# Substitutions in a helical minibinder against a Paenibacillus MarR regulator

The binder covers a largely helical surface of a MarR family transcriptional regulator from Paenibacillus. This surface runs from a hydrophobic patch, formed by helices near the two ends of the target chain, to a loop flanked by charged residues. The binder has 69 residues and makes contact through two helices. All structures and binding effects described here come from prediction rather than measurement.

Target sequence: MTSDRVMAEIVERYERATFLIERRLFSKVKDALPNDMTPEQLFIIRYLMRNELVTSSELADMLCVGRSTITSICNRLVDKGVIKRIPSQEDRRVLYLALTEAGYSECEVIERAIYDIIQPYLDRIGEQKGFEFIAVLEYVAEVLKYDVE

Starting binder sequence: SEAIRRLIEKFNYYFRRYERLRDEIEEELDNDDDDDDDDARERRANKIAEAVLAQIQMALLAVLIVLLQ

A model of the two together, with the target as the first chain:
């Protein structure tokens, strides 16, 4: 039951804060990211860095794309030598996706670059505010799990 | 509420912007790269950074919309 004035203030403050954050981070983000990958490719290799035994079906679901689209994206990453396909020993119809050694090395460079952007600000922001922000994100993610209307 | 409607409109704006940028990046990377000069690579780097930042904006807008409902 938040008043219209309070909601308008929240929106304005959100817009101002995110605009400033975006403008102040743009060049650093540009310098941290490889210039030969799409955002979906970047997501996939970073996801494979943290997760084993990932299927293309799983990636298609996470990216909300069709099977032919995910196959095309993964083919490009295979052609670059950053991922490989591994047959499942338990179900031969299943192929897992994994990073190659070159893929792990590339991901480490990207993760280090992102960390270097963020690290100088972490000490000023503090762990408490950081965890509070993440807790809000996690709460919203949980709420969205049950909202089917 | 009017505030929530404005946030949804901004979400749709960044969604469309992201889709356009993604499609342009894919097209550039699918073409033969015999004419990639320094300016083209710089423009592509700008598009990639803009697309990633648009994704972040969409995520933050979704969070805010949920929190205000």
């Amino acid at each position: 039951m938040t008043s219209d004035r309070v909601m308008a203030e929240i929106v304005e403050r959100y817009e101002r804060a995110t605009f400033l954050i975006e403008r102040r981070l743009f060049s650093k983000v540009k310098d941290a990211l490889p210039n030969d990958m799409t955002p979906e490719q970047l997501f996939i290799i970073r996801y494979l860095m943290r997760n084993e035994l990932v299927t293309s079906s799983e990636l298609a679901d996470m990216l909300c794309v069709g099977r032919s689209t995910i196959t095309s994206i993964c083919n490009r990453l295979v052609d670059k030598g950053v991922i490989k396909r591994i047959p499942s020993q338990e179900d031969r119809r299943v192929l897992y996706l994994a990073l190659t050694e070159a893929g792990y090395s590339e991901c480490e460079v990207i993760e280090r670059a992102i960390y270097d952007i963020i690290q100088p600000y972490l000490d000023r922001i503090g762990e408490q505010k950081g965890f509070e922000f993440i807790a809000v994100l996690e709460y919203v993610a949980e709420v969205l799990k049950y909202d089917v209307e | 509420s009017e505030a929530i409607r404005r946030l949804i409109e901004k979400f749709n704006y960044y969604f469309r912007r992201y889709e356009r940028l993604r499609d342009e990046i894919e097209e550039e990377l699918d073409n033969d790269d015999d004419d990639d000069d320094d300016d083209a690579r710089e423009r592509r780097a700008n598009k990639i950074a803009e697309a990633v930042l648009a994704q972040i904006q969409m995520a933050l807008l979704a969070v805010l919309i949920v929190l205000l409902q």

Each design is made from the best design so far and compared with it. Substitutions always refer to binder positions.

## 1. N46S/I48L

In binder helix 2, N46 lies against target F26 and hydrogen-bonds to K30, while I48 touches target L33 and N35. In the N46S/I48L variant, the predicted interaction with the target is strengthened, and both substitutions are carried forward.

S46 makes little contact, but L48 meets target L33, P34 and P39, and binder A49 gains target V29. Leucine may fit the nonpolar part of the loop better, or serine may let the helix settle closer; their contributions cannot be separated.

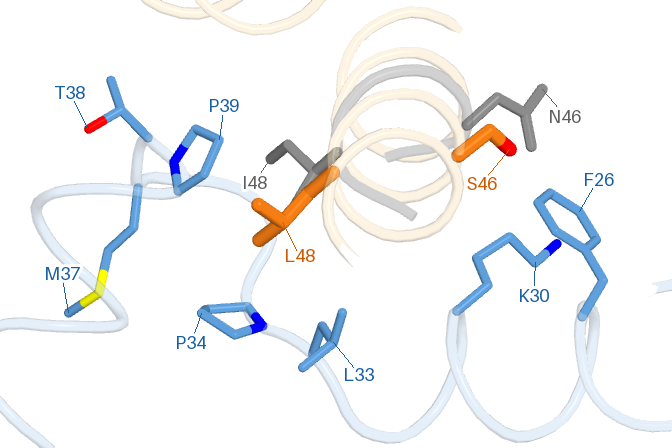
N46S/I48L near target F26, K30, L33, P34 and P39, with old side chains in gray, new ones in orange and target residues in blue. Here and below, any dashes link polar atoms that lie close in one sampled model; some don't hold up in repeat predictions, and the text doesn't count them.

## 2. R41K/A45K

Early in helix 2, R41 touches target N35, while A45 only grazes target K30, P34 and N35. The R41K/A45K pair boosts predicted affinity and is retained.

K41 keeps the N35 contact, and K45 lies along target K30, D31 and N35. Its longer reach and positive charge near D31 could explain the gain, although neither substitution is tested alone.

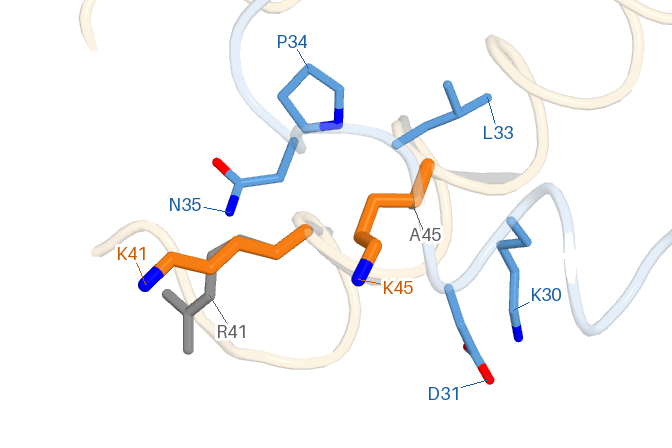
R41K/A45K beside target K30, D31, P34 and N35.

## 3. L64W/L68D

Near the end of helix 2, L64 rests on target Y14, and L68 on target M7 and I10. The likely effect of L64W/L68D is much weaker computed binding, so both leucines stay.

W64 touches target I10 and Y14, while D68 retains only M7. The indole may be too bulky, and a carboxylate probably suits this hydrophobic patch poorly.

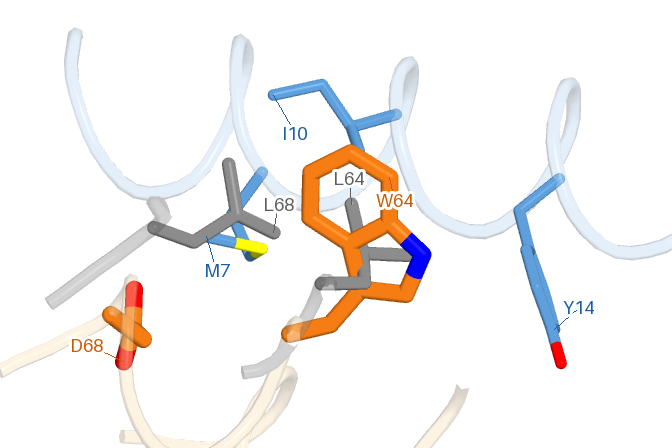
L64W/L68D with target M7, I10 and Y14.

## 4. E50P/A51T

Midway along helix 2, E50 brushes target F26 and A51 contacts target P39. In the E50P/A51T variant, the predicted interaction is greatly weakened, and the pair is dropped.

The binder cannot be placed reliably, so no new contacts can be assigned. Proline lacks the backbone NH needed for helical hydrogen bonding and may disrupt the helix, though the branched threonine could also contribute.

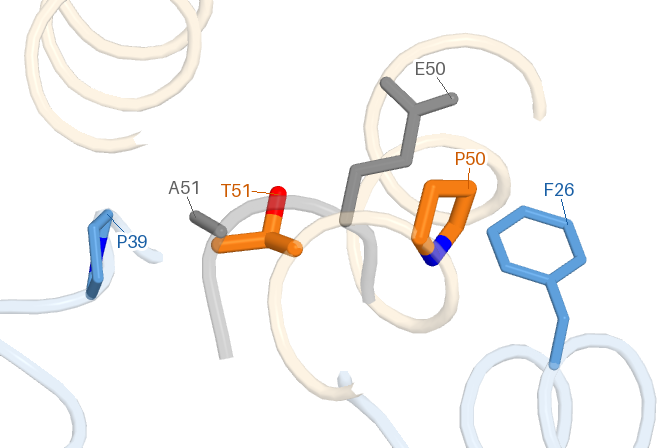
E50P/A51T laid onto the earlier design's pose, near target F26 and P39.

## 5. L61N

Binder L61 lies against target Y14 and hydrogen-bonds to it through the backbone. L61N leaves predicted affinity about the same and is not adopted.

N61 keeps both interactions and adds a hydrogen bond to Y14, while binder Q57 loses its own bond to that tyrosine. One polar contact may simply replace another.

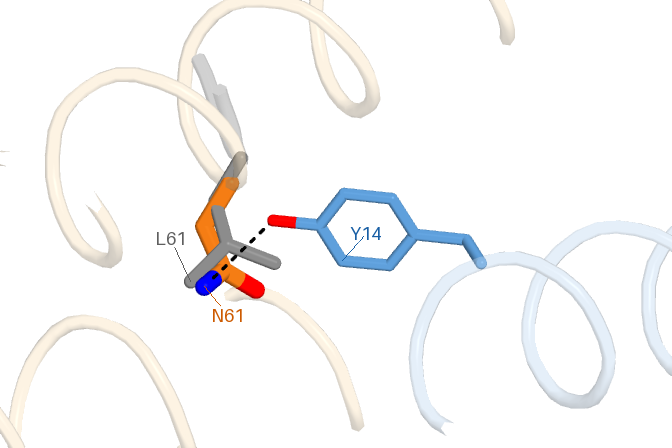
L61N beside target Y14.

## 6. V63A

V63 in helix 2 contacts target L137 and V140. With V63A, binding is expected to be neither stronger nor weaker, and valine stays.

A63 scarcely reaches V140, and binder L60 and V66 lose contact with target F133 and V140, respectively. These losses do not explain the unchanged outcome, unless this packing contributes little.

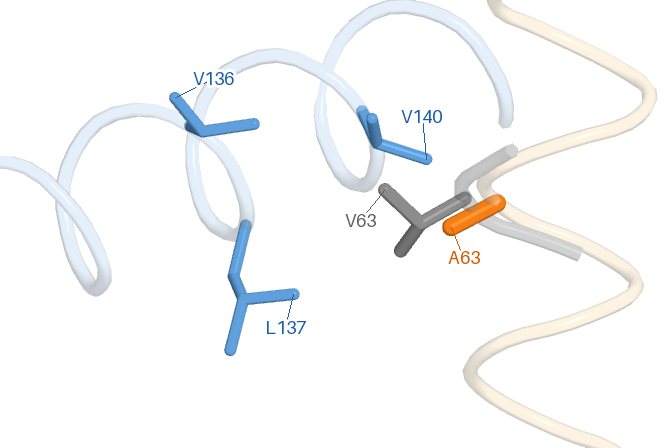
V63A facing target V136, L137 and V140.

## 7. L64Y/V66F

Binder L64 touches target Y14, and V66 sits against target V140, V143 and L144. In the L64Y/V66F variant, the modelled interaction is much weaker, and neither substitution is kept.

Y64 adds target I10, F66 loses target L144, and the salt bridge from binder R6 to target E15 disappears. One or both rings may be too large for this end of the interface.

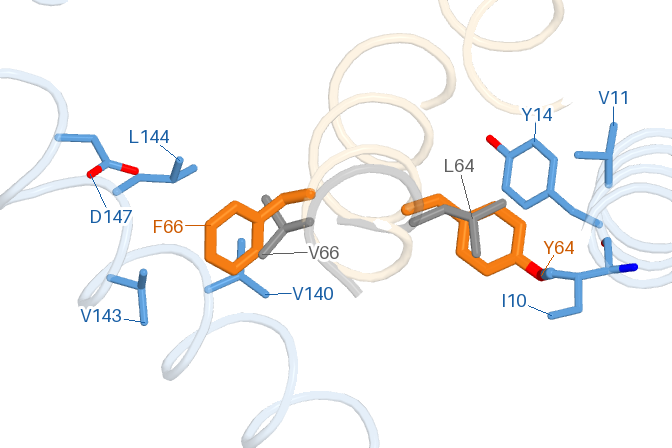
L64Y/V66F among target I10, Y14, V140, V143 and L144.

## 8. K45H/L68M

Binder K45 contacts target K30, D31 and N35, while L68 covers target M7 and I10. K45H/L68M severely compromises predicted affinity and is discarded.

H45 hydrogen-bonds to target N35 and the L33 backbone but leaves D31, and M68 exchanges target I10 for V11. The new bonds apparently fail to offset the loss of the lysine's charge, the leucine's fit, or both.

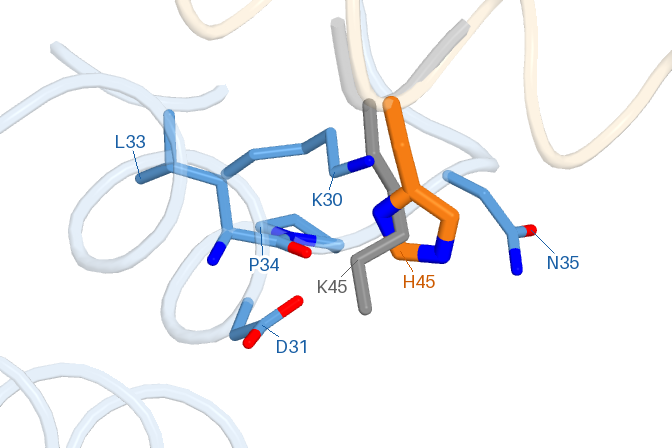
K45H with target K30, D31, L33, P34 and N35.

## 9. L53F

In the middle of helix 2, L53 touches target E22 and F26. The likely effect of L53F is stronger modelled binding, and this becomes the best design so far.

F53 keeps both contacts and extends to target L25 and V29, suggesting that the ring fills a nonpolar site more fully. Elsewhere, binder K45 gains a hydrogen bond to the target D31 backbone and L67 reaches target Y139, while A49 loses target V29.

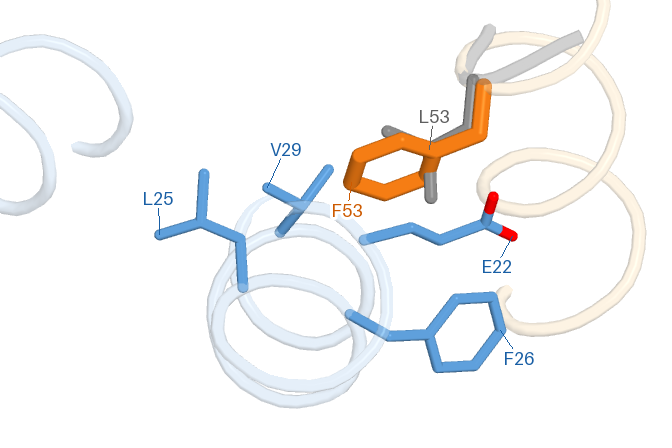
L53F against target E22, L25, F26 and V29.

## 10. V52I/L61N

Binder V52 makes marginal contact with target L33 and L42, and L61 rests on target Y14. In the V52I/L61N variant, the predicted interaction is preserved, and the pair is not carried forward.

I52 now meets L33 and N61 hydrogen-bonds to Y14, but binder K10 loses its salt bridge to target E15. The gains and losses may cancel.

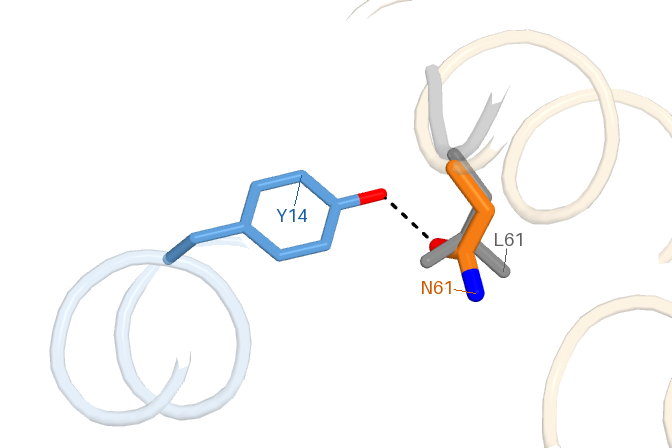
L61N next to target Y14.

## 11. D30I/A49G

D30 in helix 1 forms a salt bridge with target R76, and A49 in helix 2 sits against target F26 and K30. D30I/A49G sharply reduces predicted affinity and is rejected.

I30 has no lasting target contact, G49 makes very little, and binder K45 and L48 lose some of their packing. The missing salt bridge, a helix loosened by glycine, or both could account for the decline.

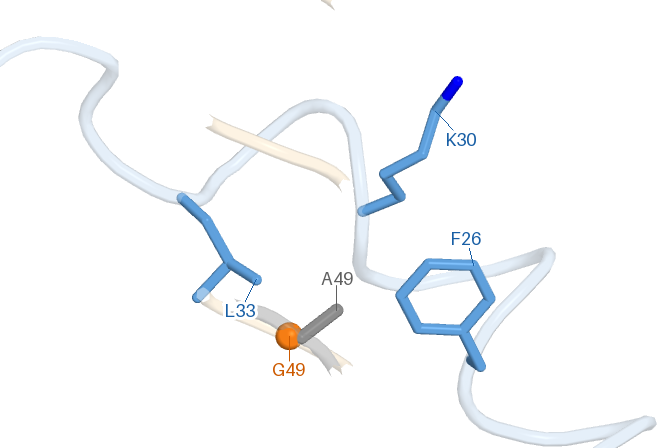
A49G near target F26, K30 and L33.

## 12. K10Q/E50Q

K10 in helix 1 forms a salt bridge with target E15, and E50 in helix 2 touches target F26. The expected effect of K10Q/E50Q is little change in binding, so the best design so far stands.

Q10 hydrogen-bonds to E15 and Q50 still meets F26. Glutamine appears to maintain enough contact at both sites without a charge.

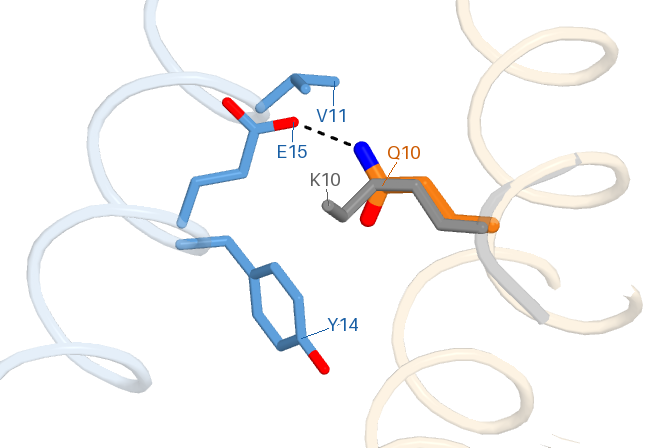
K10Q with target V11, Y14 and E15.

## 13. I8R

I8 in helix 1 makes no consistent contact with the target. In the I8R variant, the computed interaction is essentially unchanged, and isoleucine is retained.

R8 also finds no stable partner, which suggests that this position lies outside the interface.

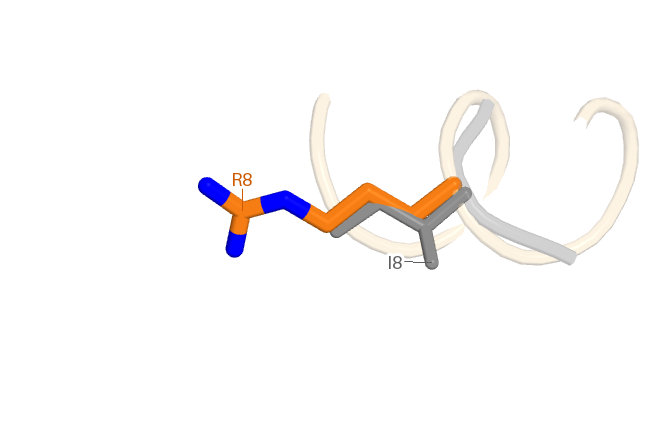
I8R, with no target residue close enough to be drawn.

## 14. I8R/K10Q

Binder I8 is clear of the target, whereas K10 pairs with target E15. The I8R/K10Q combination spares predicted affinity without improving it and is not adopted.

R8 remains unengaged, and Q10 again replaces the salt bridge with a hydrogen bond. A neutral polar partner for E15 seems sufficient.

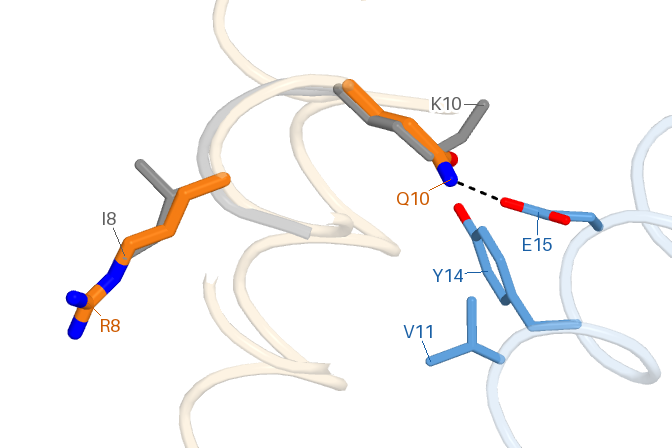
I8R/K10Q with target V11, Y14 and E15.

## 15. L64R

Binder L64 sits against the ring of target Y14. The likely effect of L64R is far weaker predicted binding, and leucine stays.

R64 leaves Y14 to form a salt bridge with target E15, and the binder shifts. In helix 1, A3 and I4 lose target M7, and L7 loses target V11. Accommodating a charge here appears to cost more hydrophobic packing than the salt bridge repays.

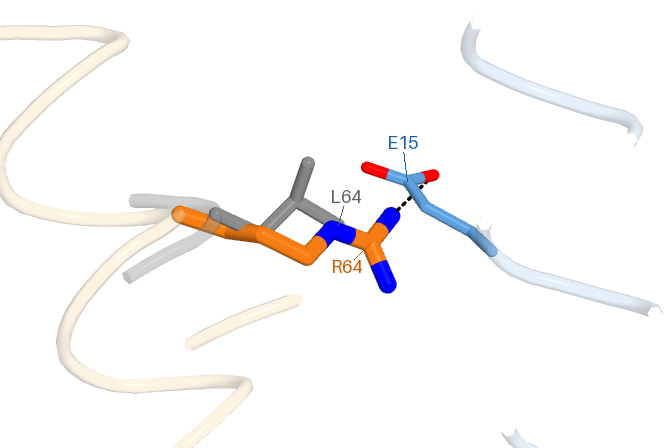
L64R and target E15, with the old binder laid onto the new pose.

## 16. E50Q

Binder E50 lies alongside target F26. In the E50Q variant, the modelled interaction is preserved, and the substitution is not carried forward.

Q50 makes the same contact, which probably depends on the similar shape of the two side chains more than on charge.

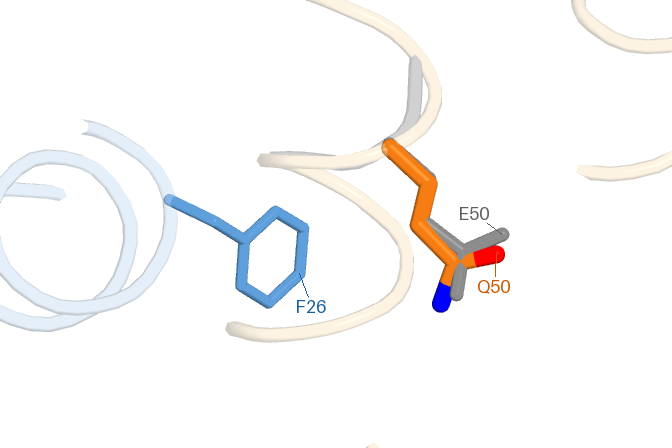
E50Q beside target F26.

## 17. K10Q/F53M

Binder K10 pairs with target E15, and F53 contacts target E22, L25, F26 and V29. K10Q/F53M compromises predicted affinity and is dropped.

Q10 hydrogen-bonds to E15 and M53 reaches the same residues as the ring, but binder K45 loses its bond to the target D31 backbone and L67 loses target Y139. Because K10Q is tolerated in designs 12 and 14, F53M is the likelier cause. Flexible methionine may fill the site less snugly.

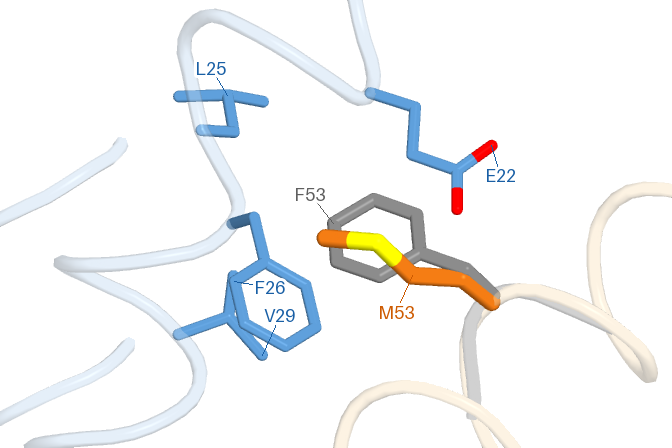
F53M against target E22, L25, F26 and V29.

## 18. E42N/L64Q

Binder E42 forms a salt bridge with target K30 and lies near the like-charged D31, while L64 contacts target Y14. With E42N/L64Q, binding is expected to become much weaker, and neither substitution is kept.

N42 hydrogen-bonds to K30. Q64 touches target I10 and Y14 and bonds to the I10 backbone, while binder L67 loses target Y139 and V140. An amide may unsettle the hydrophobic patch, although the lost salt bridge could also matter.

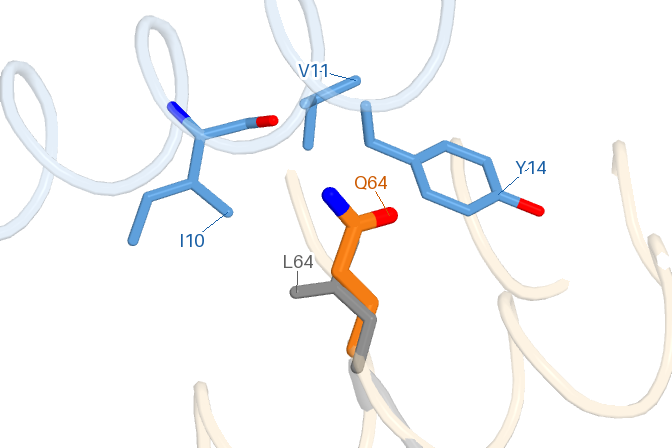
L64Q with target I10, V11 and Y14.

## The final design and what the target favors

The best design overall is design 9, which carries R41K/A45K/N46S/I48L/L53F. It is predicted to bind far better than the starting design, and its interface is modelled with confidence.

Final binder sequence: SEAIRRLIEKFNYYFRRYERLRDEIEEELDNDDDDDDDDAKERRKSKLAEAVFAQIQMALLAVLIVLLQ

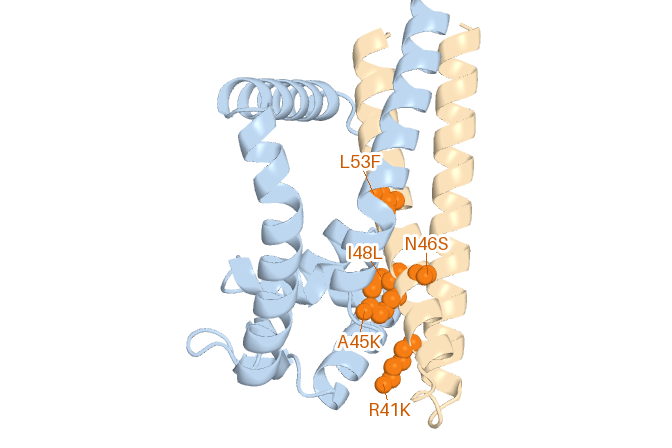
The final complex, with the target in pale blue, the binder in pale orange and side chains that differ from the start as orange spheres.

The predictions favor a binder whose second helix carries most of the interface. The clearest preference is for phenylalanine at position 53, against target L25, F26 and V29. Leucine at 48 against the target loop is favored together with a small serine at 46, as is lysine at 45 near target D31 together with lysine at 41. At the hydrophobic patch, the predictions favor keeping aliphatic side chains: L64 on target Y14, L68 on target M7 and I10, and V66 on target V140, V143 and L144. Helix 1 adds nonpolar contacts with target M7 and V11 and salt bridges to target E15, E40 and R76.

Binder positions 8, 10, 50, 52, 61 and 63 tolerate the substitutions tried, with no predicted gain. By contrast, every design with an aromatic, charged or polar replacement for L64 fares far worse, although only arginine is tested alone. On the evidence of paired substitutions, the predictions also disfavor proline or glycine within helix 2 and removal of the salt bridges made by binder D30 and E42. Across these designs, extra hydrogen bonds or salt bridges do not by themselves improve predicted binding, especially when they come at the expense of nonpolar packing.